The target is a Rieske protein from Bacillales, a member of a family that carries a 2Fe-2S cluster. Its sequence, which may be one domain of the full protein, is: MSSKIKHRLVVSPSSDLQEGQRLLIEVNGSEIGIIRAEGKCYAFRNACPHQGVQMIYGSVTGTMLPSDPHQYVYGQHNEIIRCPLHGWEFNLQTGKAVFSPSVSMIKYDVQEEDGSIVLYLDKSPERVVRKSFHCVL

The site consists mostly of loops, with a few strand residues. The binder is a nanobody of 119 residues, and it starts as: QLQLVESGGGLVQAGGSLRLSCTASGRAPIMGWFRQGPGKEREFVALIYWESGKTYYADSVKGRFTISRDNAKNTLYLQMNSLKSEDTAVYYCAALGWDTRINNFKRYWGKGTRVTVSS

Computed backbone of the complex, before any changes:
């Protein structure tokens, strides 16, 4: 495995990503969604592997709703993000689809460092844009 | 609660056309249509991103159905052409919007409008 240099990108102060909040950025033309669920930060390509529907609009099960406990031991219950209107479900920790181990959403390495949300990328972030999305009625 | 009211369903001969409408009580970033045929599960038909107007279609309707919206009227449309008996279903308007009570995106459904395609 190559342990090549990762490119560190400071995205925002941690205060911009409270529990349940979401950030959307574009890095070199690719949209990355960043969310906080149960205290943990997750970053993923903002495109469902099926047809590119924006995953940032996906519901996260169990962190905001009372839910039936799932008795499967697959890590934390309620760590699933569901593709908008298509219904495909992805595990936030692994990126893998629930219905198939061969289908994954692309994940990114996100960390909280010194009060900031930070991404570690394989390619230099030559163009970075903080984007907005319409999430409130 | 976001409320969705469909209209435009009815009886139509195969090969004919219908236009469905869905009026929303508010805005959602993604809206779409699903349908449920007799004895079948509800299935995806089409969706549209409200702001950009980008659309997606199920393979079974691509080329025959067109989803669109009218921003001023808060209304979603589904133009259905070249209808087939397999299109017979109750058609549901759906919206994906942020629900502040649960701090999450929630899918909202209309009551449905029935489309019957006779051969």

Numbering is sequential along each chain and follows no antibody scheme. On the target, the site takes in Glu19, Gly20 and Arg22, much of the stretch from Gln51 to Thr61, Cys83 to His86, and the tail from Phe133 to Leu137. Every structure and every effect on binding described here is a computed prediction, and none is measured. Each step modifies the best design so far, called the template.

The first step puts valine in place of Pro29, which lies in the binder's first hypervariable loop (CDR1) and rests against the target's Tyr57 and His134. Against the template, this variant loses on predicted affinity. It has no reliable placement on the target, so its contacts cannot be read. Proline's ring restricts the backbone, and valine may leave the loop less well shaped. Pro29 stays.

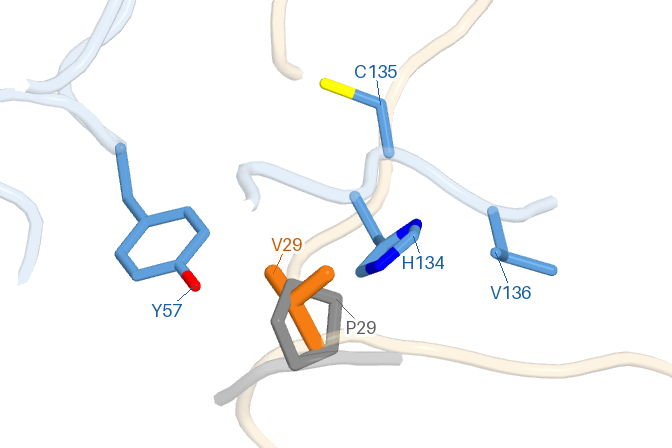
Valine in place of Pro29, with the old side chain in gray, the new one in orange and the target's Tyr57, His134, Cys135 and Val136 in blue. Here and below, any dashes link polar atoms that lie close in one sampled model; some don't hold up in repeat predictions, and the text doesn't count them.

Next comes histidine in place of Phe105, a CDR3 residue nestled among the target's Arg22, Tyr57, Gly58, Phe133 and Cys135. The modelled interface binds far worse, and its geometry becomes uncertain. Histidine keeps a flat ring but is smaller and more polar, which probably suits these aromatic and sulfur-bearing neighbours poorly. Phe105 is retained.

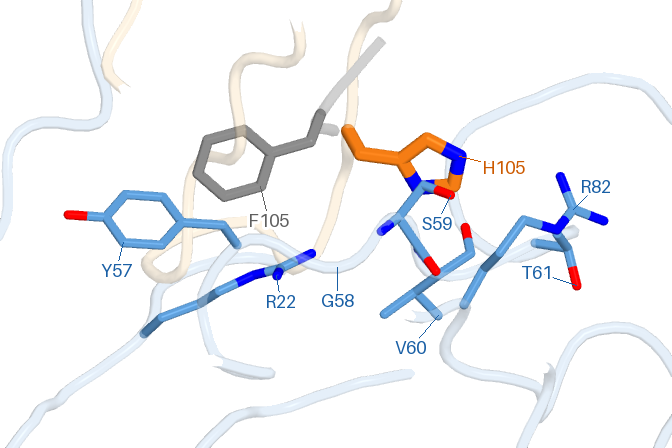
Histidine in place of Phe105, overlaid on the template's pose, with target residues including Arg22, Tyr57 and Gly58.

Two substitutions around CDR2 follow: alanine in place of Tyr49 and histidine in place of Tyr56. Tyr49 lies against the target's Gln54 and Tyr57 and hydrogen bonds to the Gln54 backbone, while Tyr56 covers the target's Gln51, Gly52 and Val53. By prediction, this is probably a neutral change. Ala49 only grazes Gln54, but His56 keeps Val53 and hydrogen bonds to the Gln51 backbone. Elsewhere on the binder, Leu47 gains contact with Val53 and Leu96 loses Tyr57. Gains may be offsetting losses, and neither substitution is kept.

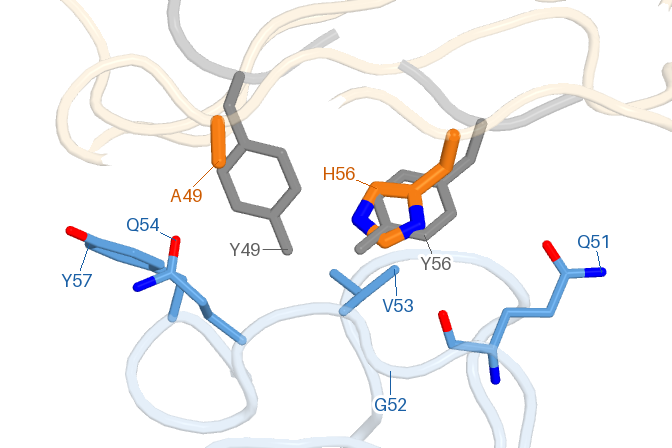
Alanine in place of Tyr49 and histidine in place of Tyr56, beside the target's Gln51 to Gln54 and Tyr57.

The next step combines serine in place of Phe105 with methionine in place of Arg107. Phe105 fills the patch around the target's Tyr57 and Phe133, whereas Arg107, late in CDR3, merely brushes the target's Cys83 to His86. The variant loses heavily to the template on computed affinity and is dropped. No trustworthy complex emerges. Losing the phenyl ring is the likelier cause, given the histidine result, though methionine's share is unknown.

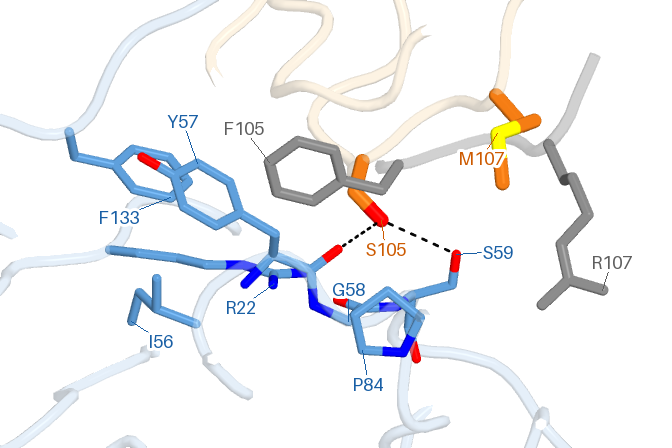
Serine in place of Phe105 and methionine in place of Arg107, near the target's Arg22, Tyr57, Pro84 and Phe133.

Glutamate in place of Trp98 changes a CDR3 residue that leans on Cys135 and Val136 in the target's tail. The interface is predicted to bind worse, with no clear docking position. A carboxylate is costly to strip of water and probably a poor substitute for a broad indole ring on this nonpolar surface. Trp98 stays.

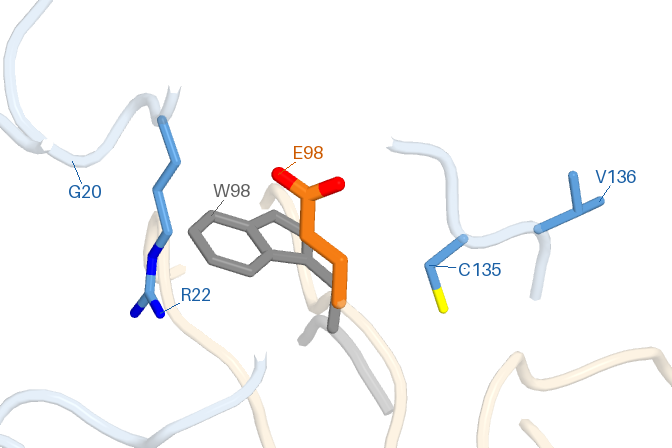
Glutamate in place of Trp98, with the target's Gly20, Arg22, Cys135 and Val136.

Also in CDR3, proline in place of Leu96 is paired with arginine in place of Gly97. Leu96 touches the target's Tyr57 and Pro84, and Gly97 has no consistent partner. The prediction points to a probably weaker binder whose contacts are unresolved. Adding proline and removing glycine both limit backbone freedom, so either could distort the loop. The template is unchanged.

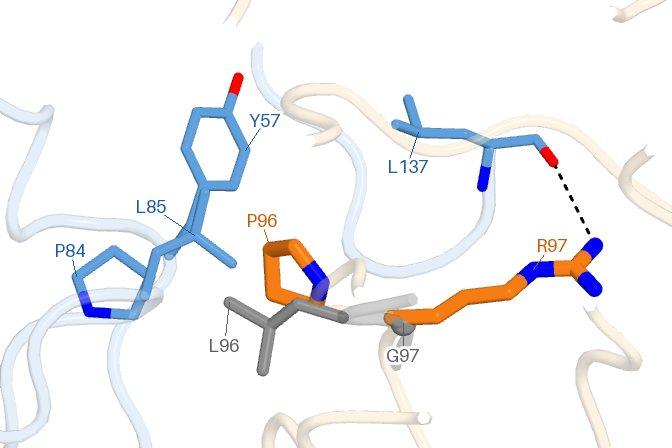
Proline in place of Leu96 and arginine in place of Gly97, with the target's Tyr57, Pro84, Leu85 and Leu137.

Tyrosine in place of Pro29 revisits the CDR1 contact with the target's Tyr57 and His134. Against the template, it loses on expected affinity, and the nanobody's position is again uncertain. Neither a small branched side chain nor a large aromatic one matches proline, which suggests that its compact, rigid ring matters. Proline remains.

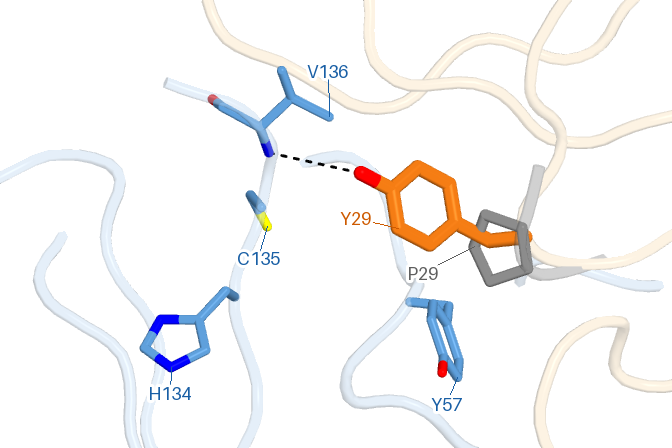
Tyrosine in place of Pro29, beside the target's Tyr57 and His134 to Val136.

Isoleucine in place of Asn103 comes together with valine in place of Asn104, both in CDR3. Asn103 hydrogen bonds to the backbone of the target's Glu19. Asn104 sits against the target's Ser59 and Val60 and hydrogen bonds to Arg22 and the Val60 backbone. The computed interface binds far worse and has no dependable geometry. Neither new side chain can form hydrogen bonds, a plausible cause, although the two effects cannot be separated. Both asparagines stay.

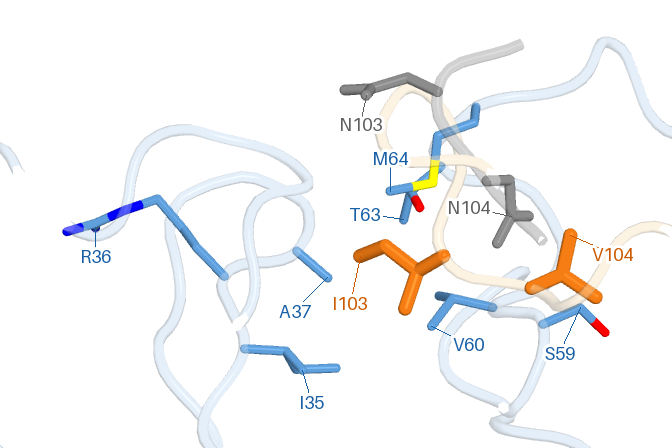
Isoleucine in place of Asn103 and valine in place of Asn104, overlaid on the template's pose, with target residues including Ser59 and Val60.

Another pair puts valine in place of Trp98, which covers the target's Cys135 and Val136, and threonine in place of Asn104, the partner of the target's Arg22, Ser59 and Val60. As modelled, this is probably a far worse binder, and it is set aside. Its contacts cannot be assigned. Valine offers much less surface than tryptophan, and threonine, though polar, may lack the reach of asparagine's amide. Either or both could be responsible.

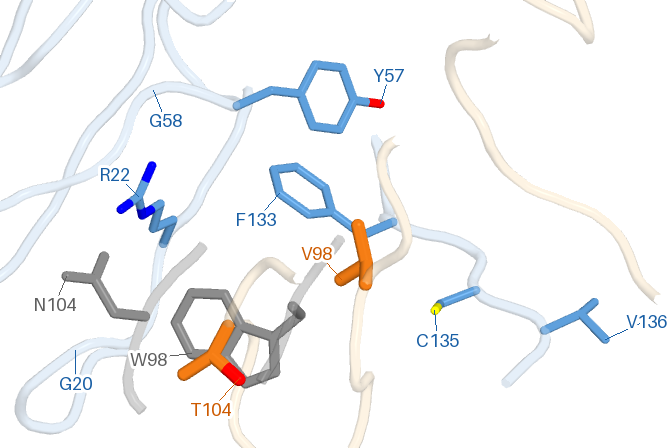
Valine in place of Trp98 and threonine in place of Asn104, near the target's Arg22, Tyr57, Cys135 and Val136.

At the two ends of CDR3, the next step places valine in place of Ala94 and glutamate in place of Arg107. Ala94 makes no lasting contact, and Arg107 only skims the target's Cys83 to His86. Against the template, the variant wins on predicted affinity. Val94 now reaches the target's Leu85, while Glu107 lightly touches the target's Arg82 and Leu85. The added hydrophobic contact may help, as may replacing a positive charge near Arg82, but neither substitution can be credited alone. Both enter the template.

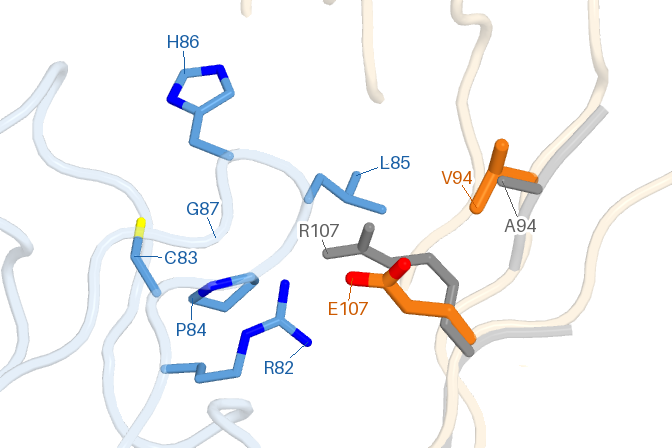
Valine in place of Ala94 and glutamate in place of Arg107, along the target's Arg82 to Gly87.

On this new template, isoleucine in place of Leu96 accompanies glutamate in place of Trp98. The leucine meets the target's Tyr57 and Pro84, and the tryptophan its Cys135 and Val136. The interface is expected to bind worse, and no convincing arrangement appears. Glutamate alone was unfavorable on the earlier template, so this says little about isoleucine. Neither is carried forward.

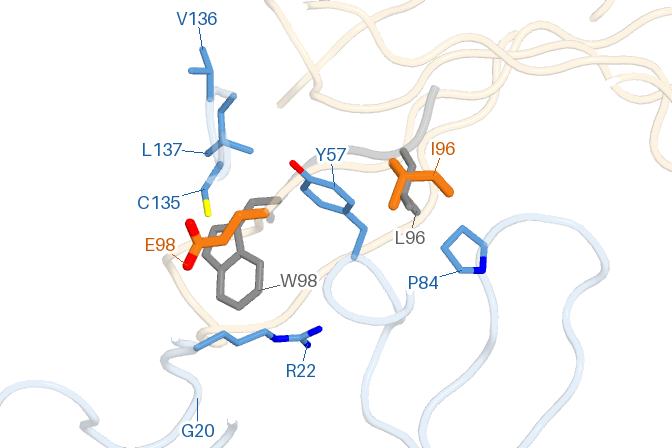
Isoleucine in place of Leu96 and glutamate in place of Trp98, near the target's Tyr57, Pro84, Cys135 and Val136.

Isoleucine in place of Leu47 is then tried with glycine in place of Phe105. Leu47, on the strand leading into CDR2, contacts the target's Leu85, and Phe105 contacts its Arg22, Tyr57, Phe133 and Cys135. The forecast is probably a much weaker binder, with no settled placement. Glycine removes the ring and loosens the backbone, which would fit the other losses at position 105, though isoleucine may contribute. The template stands.

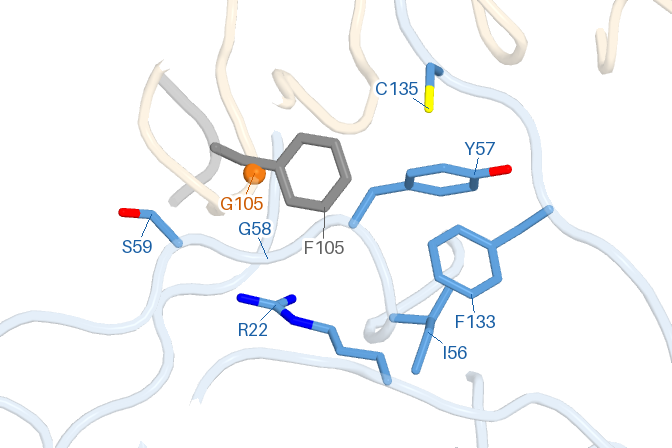
Glycine in place of Phe105, near the target's Arg22, Tyr57, Phe133 and Cys135.

Glutamate in place of Leu96 alters only the residue facing the target's Tyr57 and Pro84. The variant falls far behind the template on modelled affinity and is discarded. Its contacts are indeterminate, but burying a charge against those two rings is likely to be costly.

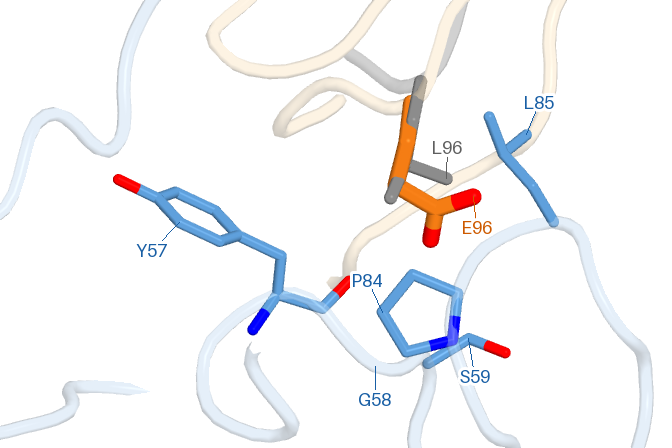
Glutamate in place of Leu96, near the target's Tyr57, Pro84 and Leu85.

Tyrosine in place of Glu107 changes a residue in faint contact with the target's Arg82 and Leu85. The predicted interface binds about the same. Tyr107 hydrogen bonds to the backbone of the target's Pro84, and the binder's Phe105 backbone bonds to the target's Ser59. Around Leu85, the binder's Phe44 gains contact while its Phe34 and Val94 lose it. These exchanges appear to cancel, so a negative charge at 107 seems dispensable. Glu107 stays.

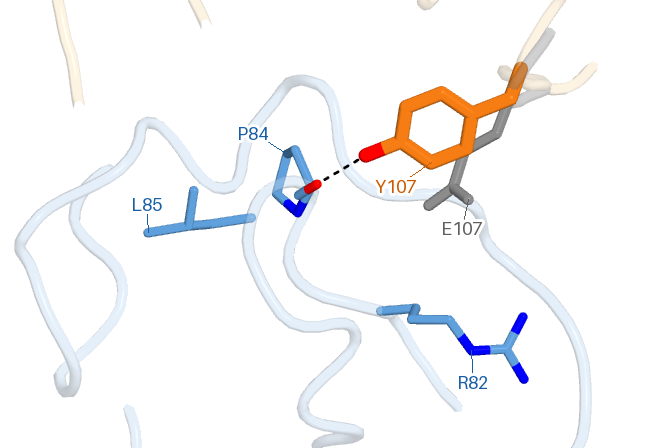
Tyrosine in place of Glu107, with the target's Arg82, Pro84 and Leu85.

Next is tyrosine in place of Asn104, which lies against the target's Ser59 and Val60 and hydrogen bonds to its Arg22 and the Val60 backbone. By computation, this is probably a far worse binder, and its orientation is unclear. The bulky ring presumably cannot fit where the short amide meets the target's strand. Asn104 is retained.

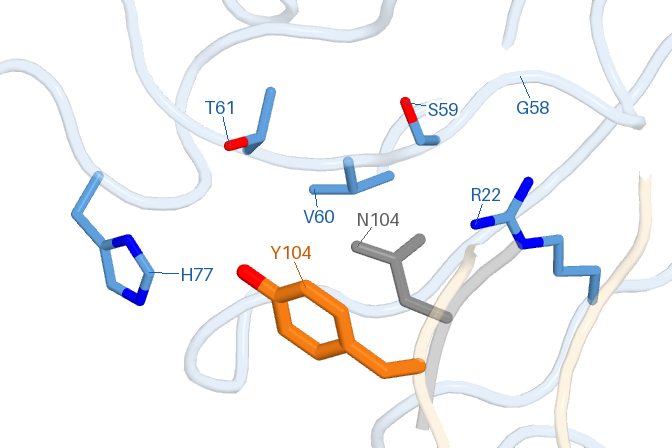
Tyrosine in place of Asn104, overlaid on the template's pose, with target residues including Arg22, Ser59 and Val60.

Valine in place of Leu96 shortens the side chain that touches the target's Tyr57 and Pro84. Against the template, the variant wins on predicted affinity by a wide margin. Val96 keeps Pro84 and trades Tyr57 for the target's Leu85. The binder's Trp98 gains the target's Gly20, and its Glu107 hydrogen bonds to the Leu85 backbone, although its Tyr56 lets go of the target's Gly52 and Val53. A smaller side chain that remains nonpolar may let CDR3 seat more closely. Val96 joins the template.

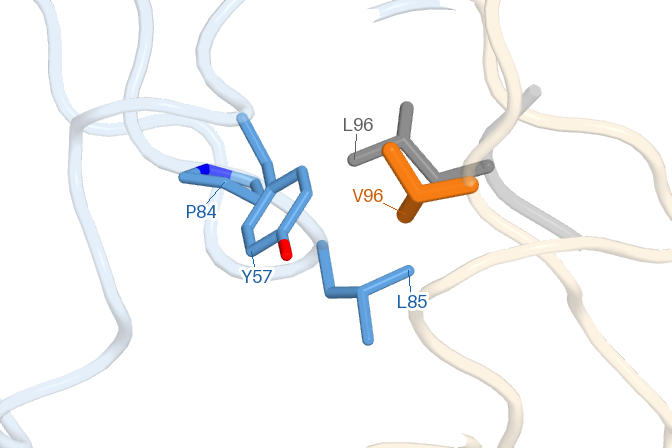
Valine in place of Leu96, with the target's Tyr57, Pro84 and Leu85.

In CDR1, glycine in place of Ala28 removes a methyl group from a residue that just reaches the target's Leu137. The modelled interface binds far worse. Gly28 grazes the target's Val136. The binder's Pro29 and Trp98 lose Leu137 and Val136 respectively, while its Ile30 gains the target's Pro84 and its Tyr108 gains Leu137. These swaps do not explain so large a drop, though a more flexible loop might. Ala28 stays.

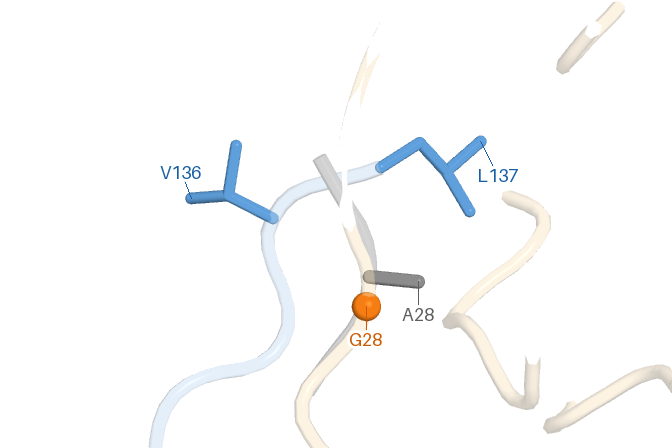
Glycine in place of Ala28, with the target's Val136 and Leu137.

Valine in place of Tyr49 changes the CDR2 residue that lies on the target's Gln54 and Tyr57 and bonds to the Gln54 backbone. The prediction marks this as probably a much poorer binder, so Tyr49 is kept. Val49 scarcely reaches Gln54. The binder's Phe34 and Val94 lose the target's Leu85, and its Pro29 loses Leu137. In return, its Ile30 and Phe44 meet the target's Pro84 and Leu85, and its Tyr56 bonds to the Gly52 backbone. Losing the ring and hydroxyl may matter, yet alanine was tolerated here. That variant also carried His56 and came from an earlier template, so context or valine's branched shape could account for the difference.

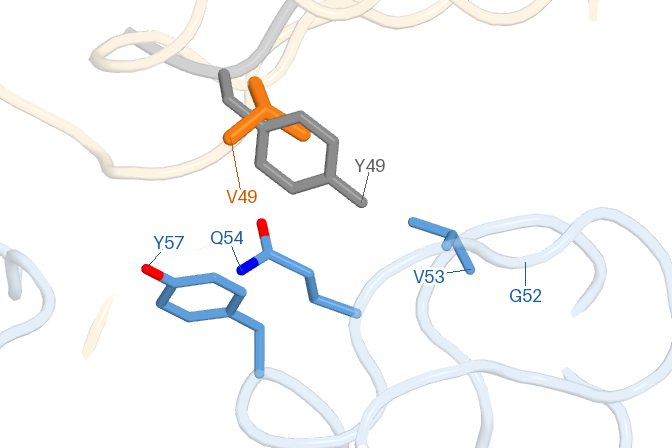
Valine in place of Tyr49, with the target's Gly52, Val53, Gln54 and Tyr57.

The best design overall carries valine in place of Ala94, valine in place of Leu96 and glutamate in place of Arg107. It is predicted to bind far better than the starting nanobody, through a confidently modelled interface.

Its sequence is: QLQLVESGGGLVQAGGSLRLSCTASGRAPIMGWFRQGPGKEREFVALIYWESGKTYYADSVKGRFTISRDNAKNTLYLQMNSLKSEDTAVYYCVAVGWDTRINNFKEYWGKGTRVTVSS

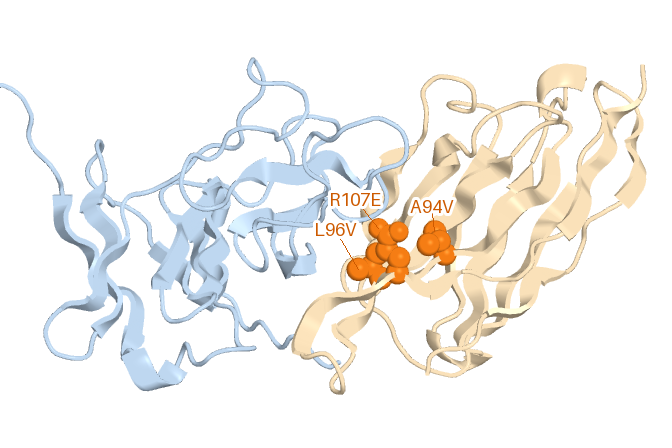
The whole final complex, with the target in pale blue, the binder in pale orange and the side chains that differ from the start as orange spheres.

For this target, the predictions favor a hydrophobic cradle around its Pro84, Leu85 and His86, built from the binder's Phe34, Phe44, Leu47, Val94 and Val96. Position 96 does best with compact, nonpolar valine, while nearby position 107 accepts glutamate or tyrosine about equally.

They also favor large aromatic side chains on the binder: Phe105 among the target's Arg22, Tyr57, Phe133 and Cys135, Trp98 across its Gly20, Cys135 and Val136, and, in the best design, Tyr49 on its Gln54 and Tyr57. The binder's Asn104 supplies a small amide for the target's Val60 backbone, and Ala28 and Pro29 are best left alone beside the target's tail. The changes to avoid, according to these predictions, are a negative charge at binder position 96 or 98, a smaller or more polar residue at 105, replacement of Asn104 or Pro29, glycine at 28 and valine at 49.